Side-chain swaps in an antibody Fv against a Vibrio quinol monooxygenase

The target was a quinol monooxygenase from Vibrio. The site on it spanned a helical stretch, a loop and the adjoining strand, with hydrophobic side chains interspersed with charged ones. All structures and binding effects described here were inferred by computation, and none was measured.

Target sequence: MIHLTATFHAQPGKEQELKEVLTRALEPTRNEEGCVRYQLFQDKDNACHFVFQEQFKDQQAFELHGKTEHFALLISQIDNLLECEPKLVFFDEL

Starting Fv: VH: QITLKESGPTLVKPTQTLTLTCTVSGFMQSFYDKHWIRQPPGKALEWLGVIEIFGKKSYNAAFMSRLTITKDNSKNQVVLTMNNMDPVDTATYYCARASIFRKAFDYWGQGTLVTVSS VL: DIQMTQSPSSLSASVGDRVTITCKASQDISDQFAWYQQKPGKAPKLLIYDATTRQTGVPDRFSGSGYGTDFTFTISSLQPEDIATYFCQQSDSYPYTFGQGTKLEIK

Co-folded model of the target and the binder:
Amino acid sequence: MIHLTATFHAQPGKEQELKEVLTRALEPTRNEEGCVRYQLFQDKDNACHFVFQEQFKDQQAFELHGKTEHFALLISQIDNLLECEPKLVFFDEL
Amino acid sequence: QITLKESGPTLVKPTQTLTLTCTVSGFMQSFYDKHWIRQPPGKALEWLGVIEIFGKKSYNAAFMSRLTITKDNSKNQVVLTMNNMDPVDTATYYCARASIFRKAFDYWGQGTLVTVSS
Amino acid sequence: DIQMTQSPSSLSASVGDRVTITCKASQDISDQFAWYQQKPGKAPKLLIYDATTRQTGVPDRFSGSGYGTDFTFTISSLQPEDIATYFCQQSDSYPYTFGQGTKLEIK
């Protein structure tokens, strides 16, 4: 089981566009056979701050996710919307 | 265009510290771990270590006491420091990236030959 | 450390021949395995990752197979530009380790 969070920070004024781009990745990713959880959250106190909570069945499922067309599209669309590079954190479930 | 480029001295004397810088561009850094690999003349590749996207570092135990890998994402740089160089450390030094989605080195720098001699 | 034993260490073949190189891991590494081509004076080039998947832009004549401990790399019809040294690599655990290489020459 692969557990991670991915944090994205929009440039000021780009938060709505980033929200739309990130939201479009939800259904295609959830339809991947190996996707167990794929949830997007927006910070209540900072509209530019977004977090995915992600879970994949195994390393192979996670690698296949990174090879999908919808992931490639997501990456191409966010490059000019971000204040800084995304932050990924991988976890062990306790 | 994805590029990785190693820079630093090409000649180092025994006991000196080697510092090499890998400058990267053309890709989103948050999805790629950066590795250092070397190749002594006519010999196999040797993995030296990695700095992962969060800054976690792992080193080959054979070199661990002498190695430090750091990164500066604001400068798109990954730095290798190797203390107490010896003539047996003469090699071509490469930086390479590995996607967090696959554990293979899809892009390498051109490499830099470092000669250790008096 | 996981040892990667590559065979043969050198190989001569004619243009058009089928070439096979093998690599054995000292423990089960599932599909966490790659093949590289290295030409003299150049950095390695990724050919195959996940044991069987061709990297983008790699010709169809290059293929990989295997799972667990035994891996095979095949060039279906050798071309003059395929002169190189070929390396296997495991990526199951640190330190990542490489085979000693197979030097491929054209007769």

Residues are numbered sequentially along each chain, without an antibody numbering scheme. In the starting model, heavy M28, Q29, S30 and F31 of CDR-H1 lay between the target helix carrying F71, I75 and I78 and the target segment from E85 to L88. Heavy I53 and F54 of CDR-H2 covered target L88 to F90, while heavy I100 and F101 of CDR-H3 sat around target F62. Light Y49 and D50 met target K67. Each mutant below was compared with the template, meaning the best design up to that point.

Light Q32Y, in CDR-L1, was predicted to improve binding. The glutamine had made no consistent contact with the target, whereas the tyrosine lay against target E63 and hydrogen-bonded to it. A close approach between light D50 and target E63, both negatively charged, also disappeared. The longer, more rigid side chain probably helped by delivering a hydroxyl to the carboxylate, and relief of the repulsion may have contributed. This mutant became the template.

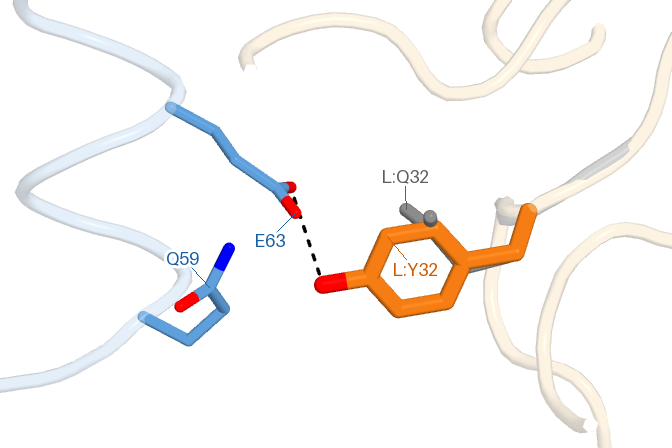
Light Q32Y near target Q59 and E63, with the old binder laid onto the new pose; in the close-ups the old side chain is gray, the new one orange and target residues blue. The close-ups each come from a single predicted structure, whose polar contacts are dashed; the description keeps to bonds found in a majority of the models.

With heavy M28L, in CDR-H1, predicted binding was essentially unchanged. In the template, the methionine touched target I75, I78, D79 and P86, and leucine kept only I75 and I78. That suggested the useful part of the contact was hydrophobic cover for the isoleucines, which either side chain could supply. The template kept methionine.

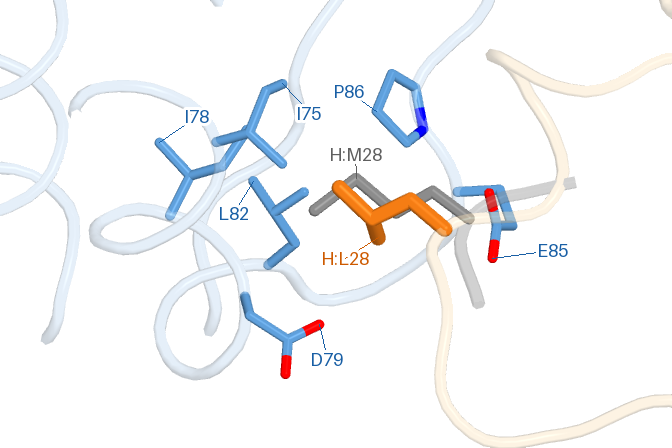
Heavy M28L with target I75, I78, D79 and P86.

Computed binding went down sharply with heavy I53L, in CDR-H2. Isoleucine had rested on target L88, but the mutant could not be placed on the target with confidence. The two side chains are equal in size and differ in where they branch, so the isoleucine shape may have mattered for the fit or for the loop's conformation. There were no reliable new contacts to check that against.

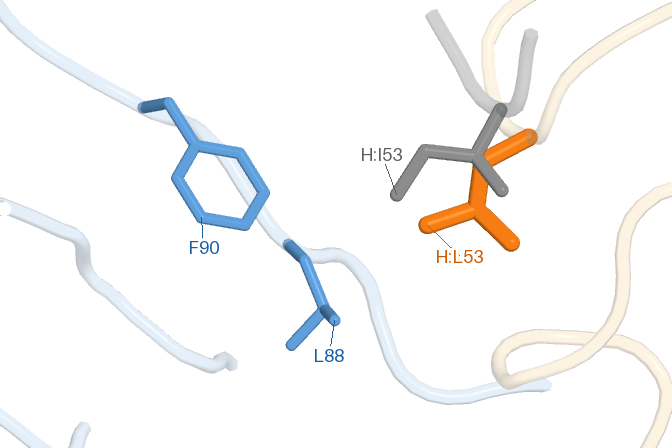
Heavy I53L beside target L88 and F90.

Heavy R102W, in CDR-H3, was predicted to boost binding. Both residues lay against target K67, so the partner stayed the same while the chemistry changed. Arginine had put a positive charge next to a lysine, whereas tryptophan offered a broad, neutral ring, plausibly a better surface for the lysine's aliphatic stem and charged tip. Heavy Q29 lost its packing against target E85 but kept its backbone hydrogen bond. The swap was carried forward alongside light Q32Y.

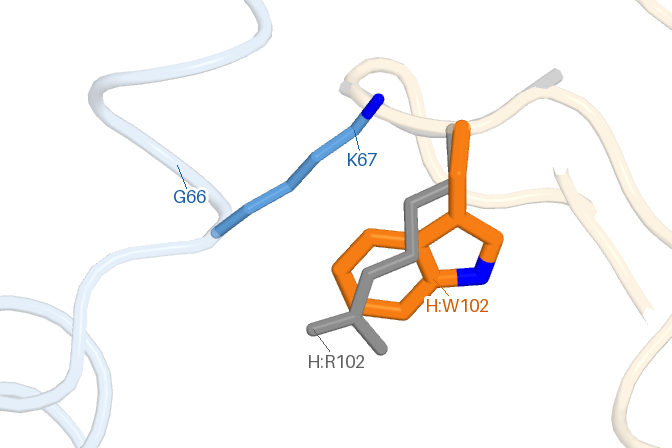
Heavy R102W next to target G66 and K67.

Heavy M28L, tried again on the updated template, left predicted binding about where it was. This time leucine reached target P86 as well as I75 and I78, giving up only the methionine's contact with D79. The two hydrophobic residues again looked interchangeable, and methionine stayed.

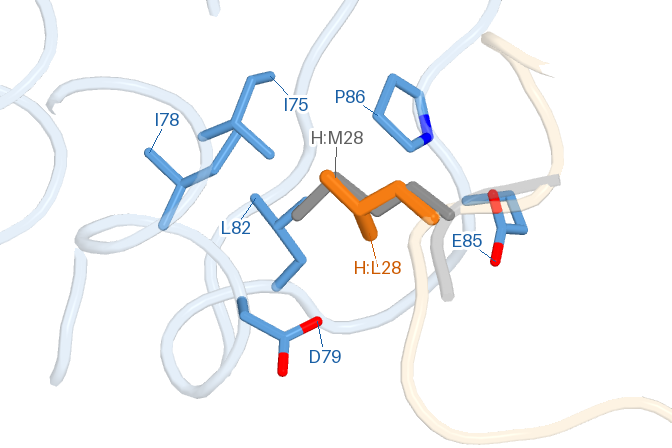
Heavy M28L among target I75, I78, D79, L82 and P86.

Heavy F31M, in CDR-H1, was predicted to impair binding severely. The phenylalanine had bridged target F71 and I75 on the helix and L88 on the strand, and methionine held only the helix side. Nearby, heavy M28 lost touch with target D79, and heavy S30 lost a hydrogen bond to target E85. A flexible hydrophobic chain apparently could not replace a flat ring that spanned the gap and perhaps steadied the rest of the loop.

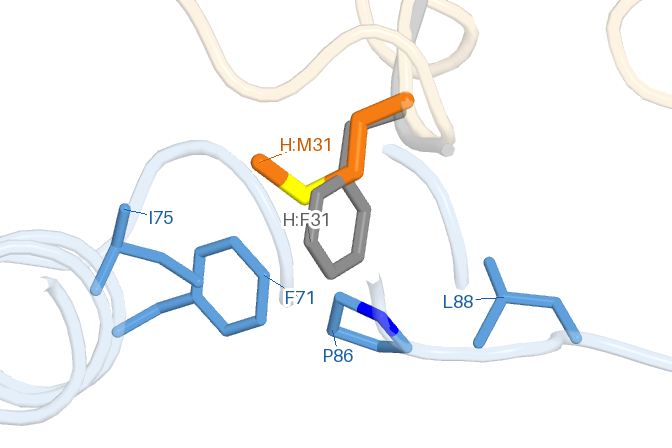
Heavy F31M with target F71, I75 and L88.

Predicted binding was reduced by heavy F101Y, in CDR-H3. Tyrosine touched the same target residues as phenylalanine, namely F62, E63, G66 and F71, but neighboring heavy I100 came away from target F62. The added hydroxyl found no hydrogen-bond partner on the target, so it may have been costly to bury or may have nudged the loop.

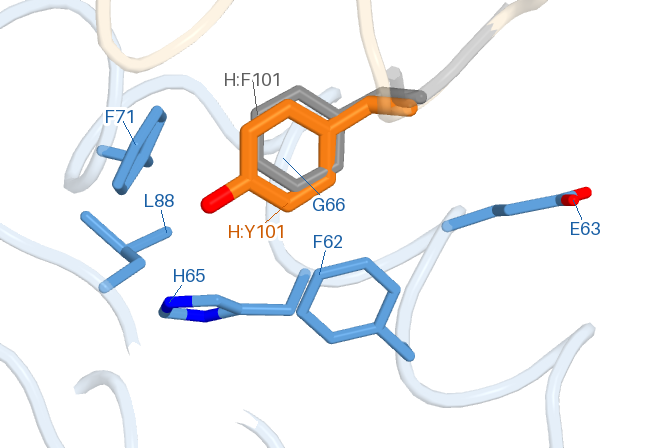
Heavy F101Y among target F62, E63, H65, G66 and F71.

With heavy F101Q, computed binding fell steeply. Glutamine lost all of the ring's contacts and touched target A72 instead, in a shifted pose. Heavy M28 moved too, leaving target I75, I78 and D79 for L82, C84 and E85. Since a swap in CDR-H3 displaced CDR-H1 as well, the phenylalanine probably helped set the position of the whole Fv.

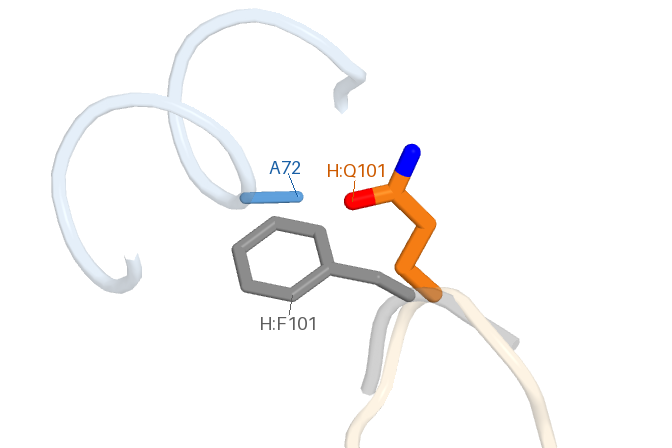
Heavy F101Q and target A72, with the old binder laid onto the new pose.

Heavy S30Q, in CDR-H1, was predicted to diminish binding greatly. Serine had hydrogen-bonded to target E85 through both its backbone and its side chain, and to the backbone of target P86. Glutamine kept only the packing against P86, and renewed packing of heavy Q29 on target E85 did not compensate. Glutamine can also donate hydrogen bonds, but its amide likely sat too far out for a loop lying this close to the target.

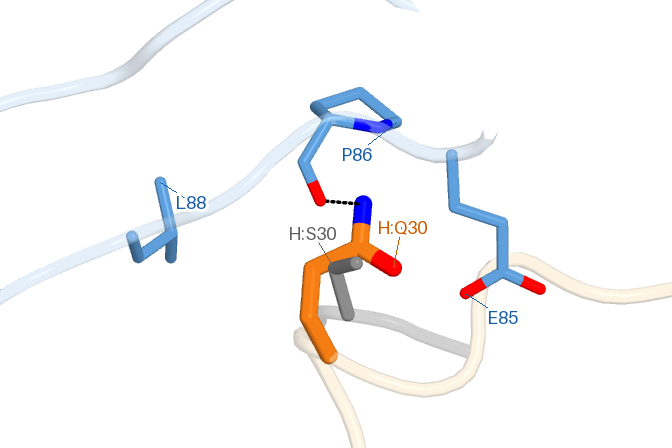
Heavy S30Q beside target E85, P86 and L88.

Heavy Q29K, one position earlier, made no appreciable difference to predicted binding. Lysine retained the backbone hydrogen bond to target E85 and added a salt bridge with it, while heavy M28 lost its contact with target D79. Surface salt bridges often do little more than repay the cost of shedding water and fixing a flexible side chain, which may have been the case here. The template kept glutamine.

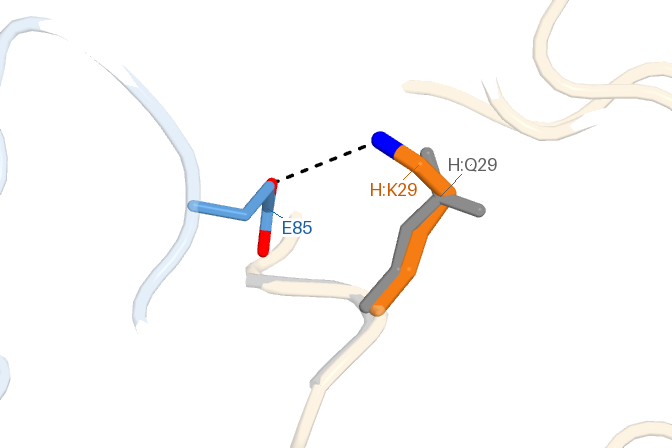
Heavy Q29K next to target E85.

Predicted binding was much reduced with heavy F101N. Where phenylalanine had nestled among target F62, E63, G66 and F71, the asparagine mutant gave no dependable bound arrangement. A short polar amide was presumably a poor match for that largely nonpolar patch.

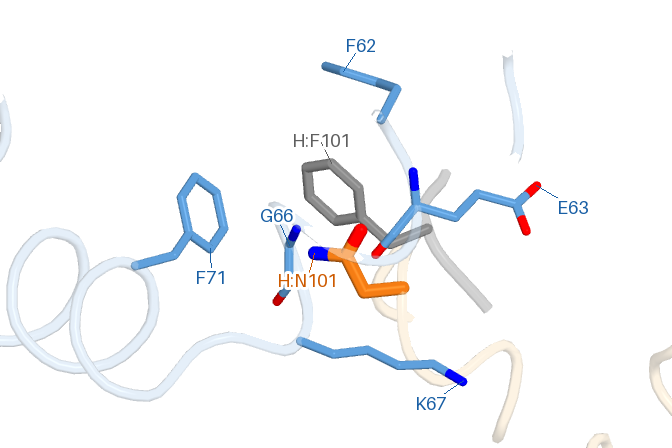
Heavy F101N with target F62, E63, G66 and F71.

Heavy F101L sent computed binding far down as well. Its placement was too uncertain to say whether any of the ring's contacts survived. Because leucine is hydrophobic, the result suggested that the space by target F62 and F71 also called for the size and flatness of an aromatic ring.

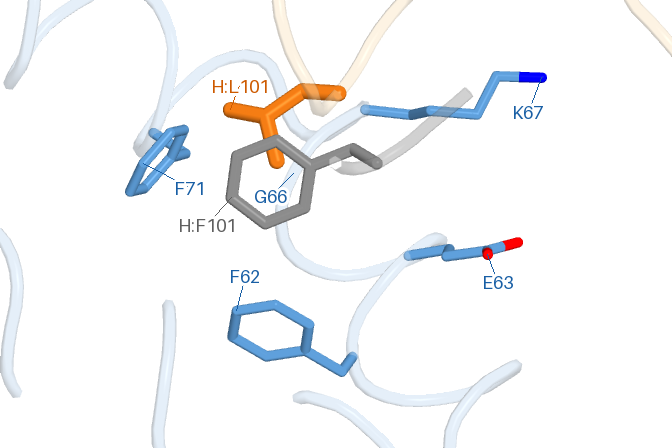
Heavy F101L among target F62, E63, G66, K67 and F71.

Heavy M28Q was predicted to impair binding strongly. Glutamine stayed on target P86 but lost I75, I78 and D79, while heavy Q29 regained its packing on target E85. Glutamine is about as long as methionine, so polarity was the likely problem. Leucine, which was tolerated, had kept both target isoleucines covered.

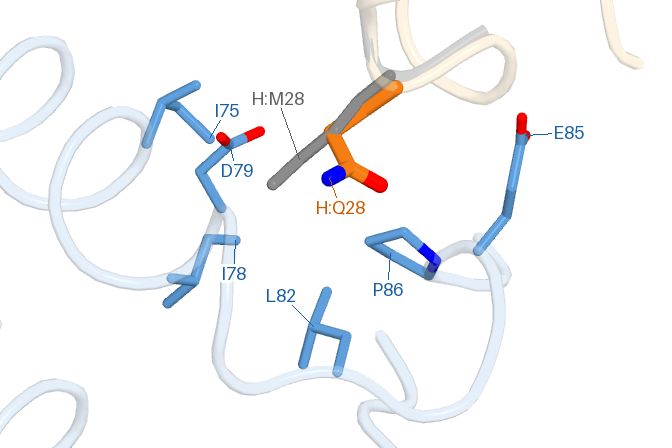
Heavy M28Q near target I75, I78, D79 and P86.

Computed binding went down with heavy S30Y. Tyrosine preserved the backbone hydrogen bond to target E85 and leaned on target P86 and K87, but the serine's other hydrogen bonds, to E85 and the P86 backbone, were gone. The retained bond and extra packing may explain why it cost less than glutamine had. Both results pointed to a small hydroxyl as the best fit among those tried.

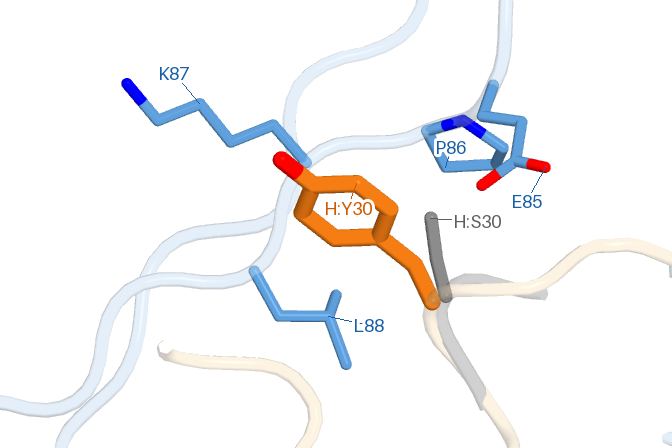
Heavy S30Y with target E85, P86, K87 and L88.

For heavy F31N, the predicted loss of binding was large. Phenylalanine had joined target F71, I75 and L88, and with asparagine the model settled on no trustworthy pose. Taken with the methionine result, this suggested a need for both bulk and a nonpolar ring face.

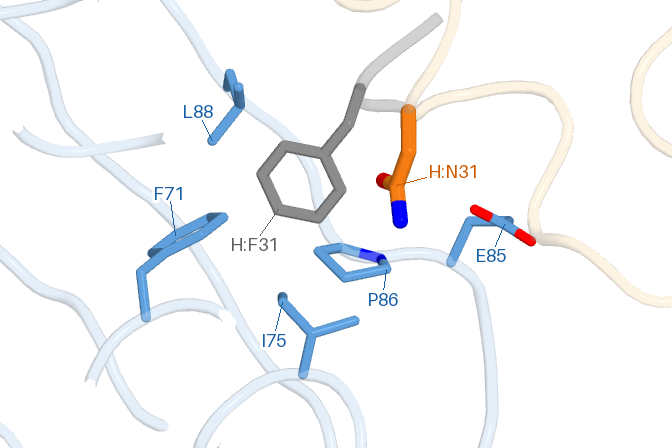
Heavy F31N near target F71, I75 and L88, with the mutant laid onto the earlier design's pose.

Heavy F101M was predicted to diminish binding drastically. The complex could not be modelled reliably, leaving nothing to compare with the ring's contacts around target F62 and F71. Methionine is long and nonpolar, yet it failed as leucine had, which strengthened the inference that ring shape mattered here.

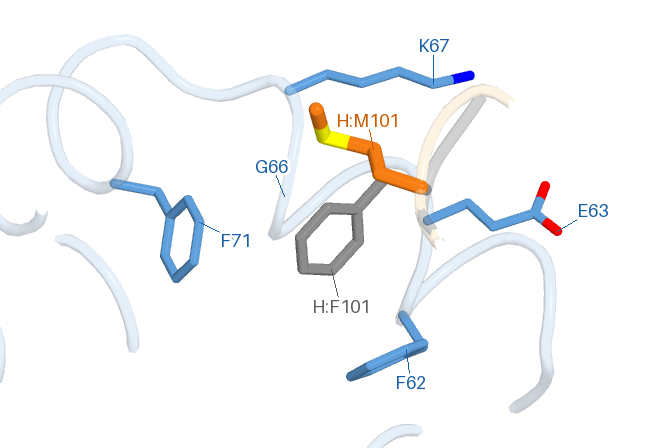
Heavy F101M near target F62, E63, G66 and F71, with the mutant laid onto the earlier design's pose.

With heavy F54T, in CDR-H2, predicted binding was improved. Phenylalanine had stretched across target L88, V89 and F90, whereas threonine touched only F90. The contacts alone did not explain the gain, although the bulky ring may have been an awkward fit against the strand. The swap was kept.

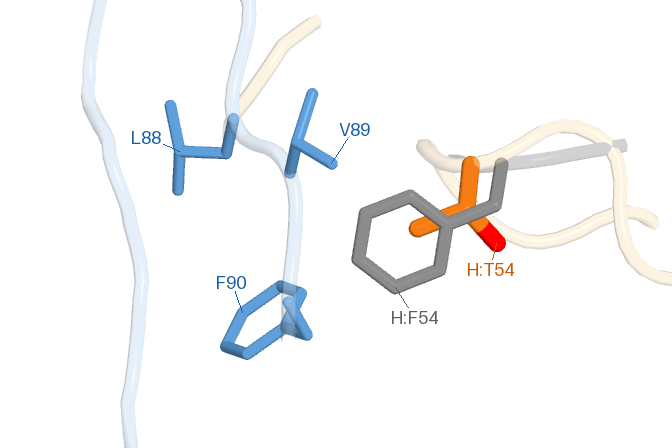
Heavy F54T beside target L88, V89 and F90.

The best design overall was light Q32Y + heavy R102W + heavy F54T. Its predicted binding was far better than that of the starting Fv, and its interface was modelled with confidence.

Final Fv: VH: QITLKESGPTLVKPTQTLTLTCTVSGFMQSFYDKHWIRQPPGKALEWLGVIEITGKKSYNAAFMSRLTITKDNSKNQVVLTMNNMDPVDTATYYCARASIFWKAFDYWGQGTLVTVSS VL: DIQMTQSPSSLSASVGDRVTITCKASQDISDYFAWYQQKPGKAPKLLIYDATTRQTGVPDRFSGSGYGTDFTFTISSLQPEDIATYFCQQSDSYPYTFGQGTKLEIK

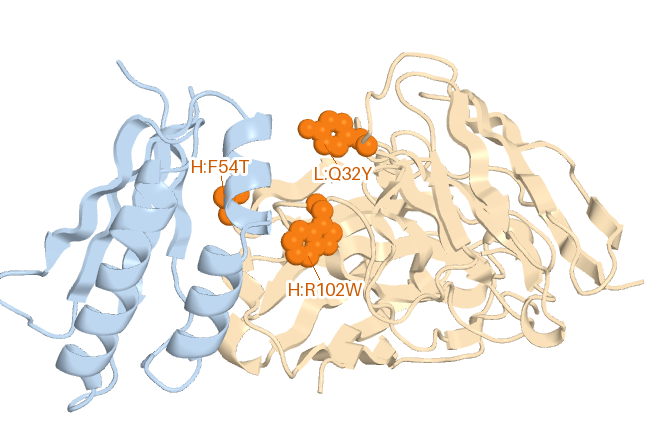
The whole final complex, with the target pale blue, the binder pale orange and the side chains that differ from the start as orange spheres.

Taken together, the predictions favored an interface built on two phenylalanines, heavy F101 against target F62, E63, G66 and F71, and heavy F31 across target F71, I75 and L88. Around them, they favored methionine or leucine at heavy 28 to cover target I75 and I78, serine at heavy 30 to hydrogen-bond with target E85 and P86, and isoleucine at heavy 53 on target L88. At the charged part of the site, they preferred tyrosine at light 32 for target E63 and tryptophan over arginine at heavy 102 for target K67, which also kept its salt bridge with light D50. Threonine did better than phenylalanine at heavy 54, and heavy 29, bonded through its backbone, accepted glutamine or lysine.

The swaps to avoid, by the same predictions, were non-aromatic residues at heavy 31 or 101, even an added hydroxyl at heavy 101, a polar residue at heavy 28, a large one at heavy 30, and altered branching at heavy 53.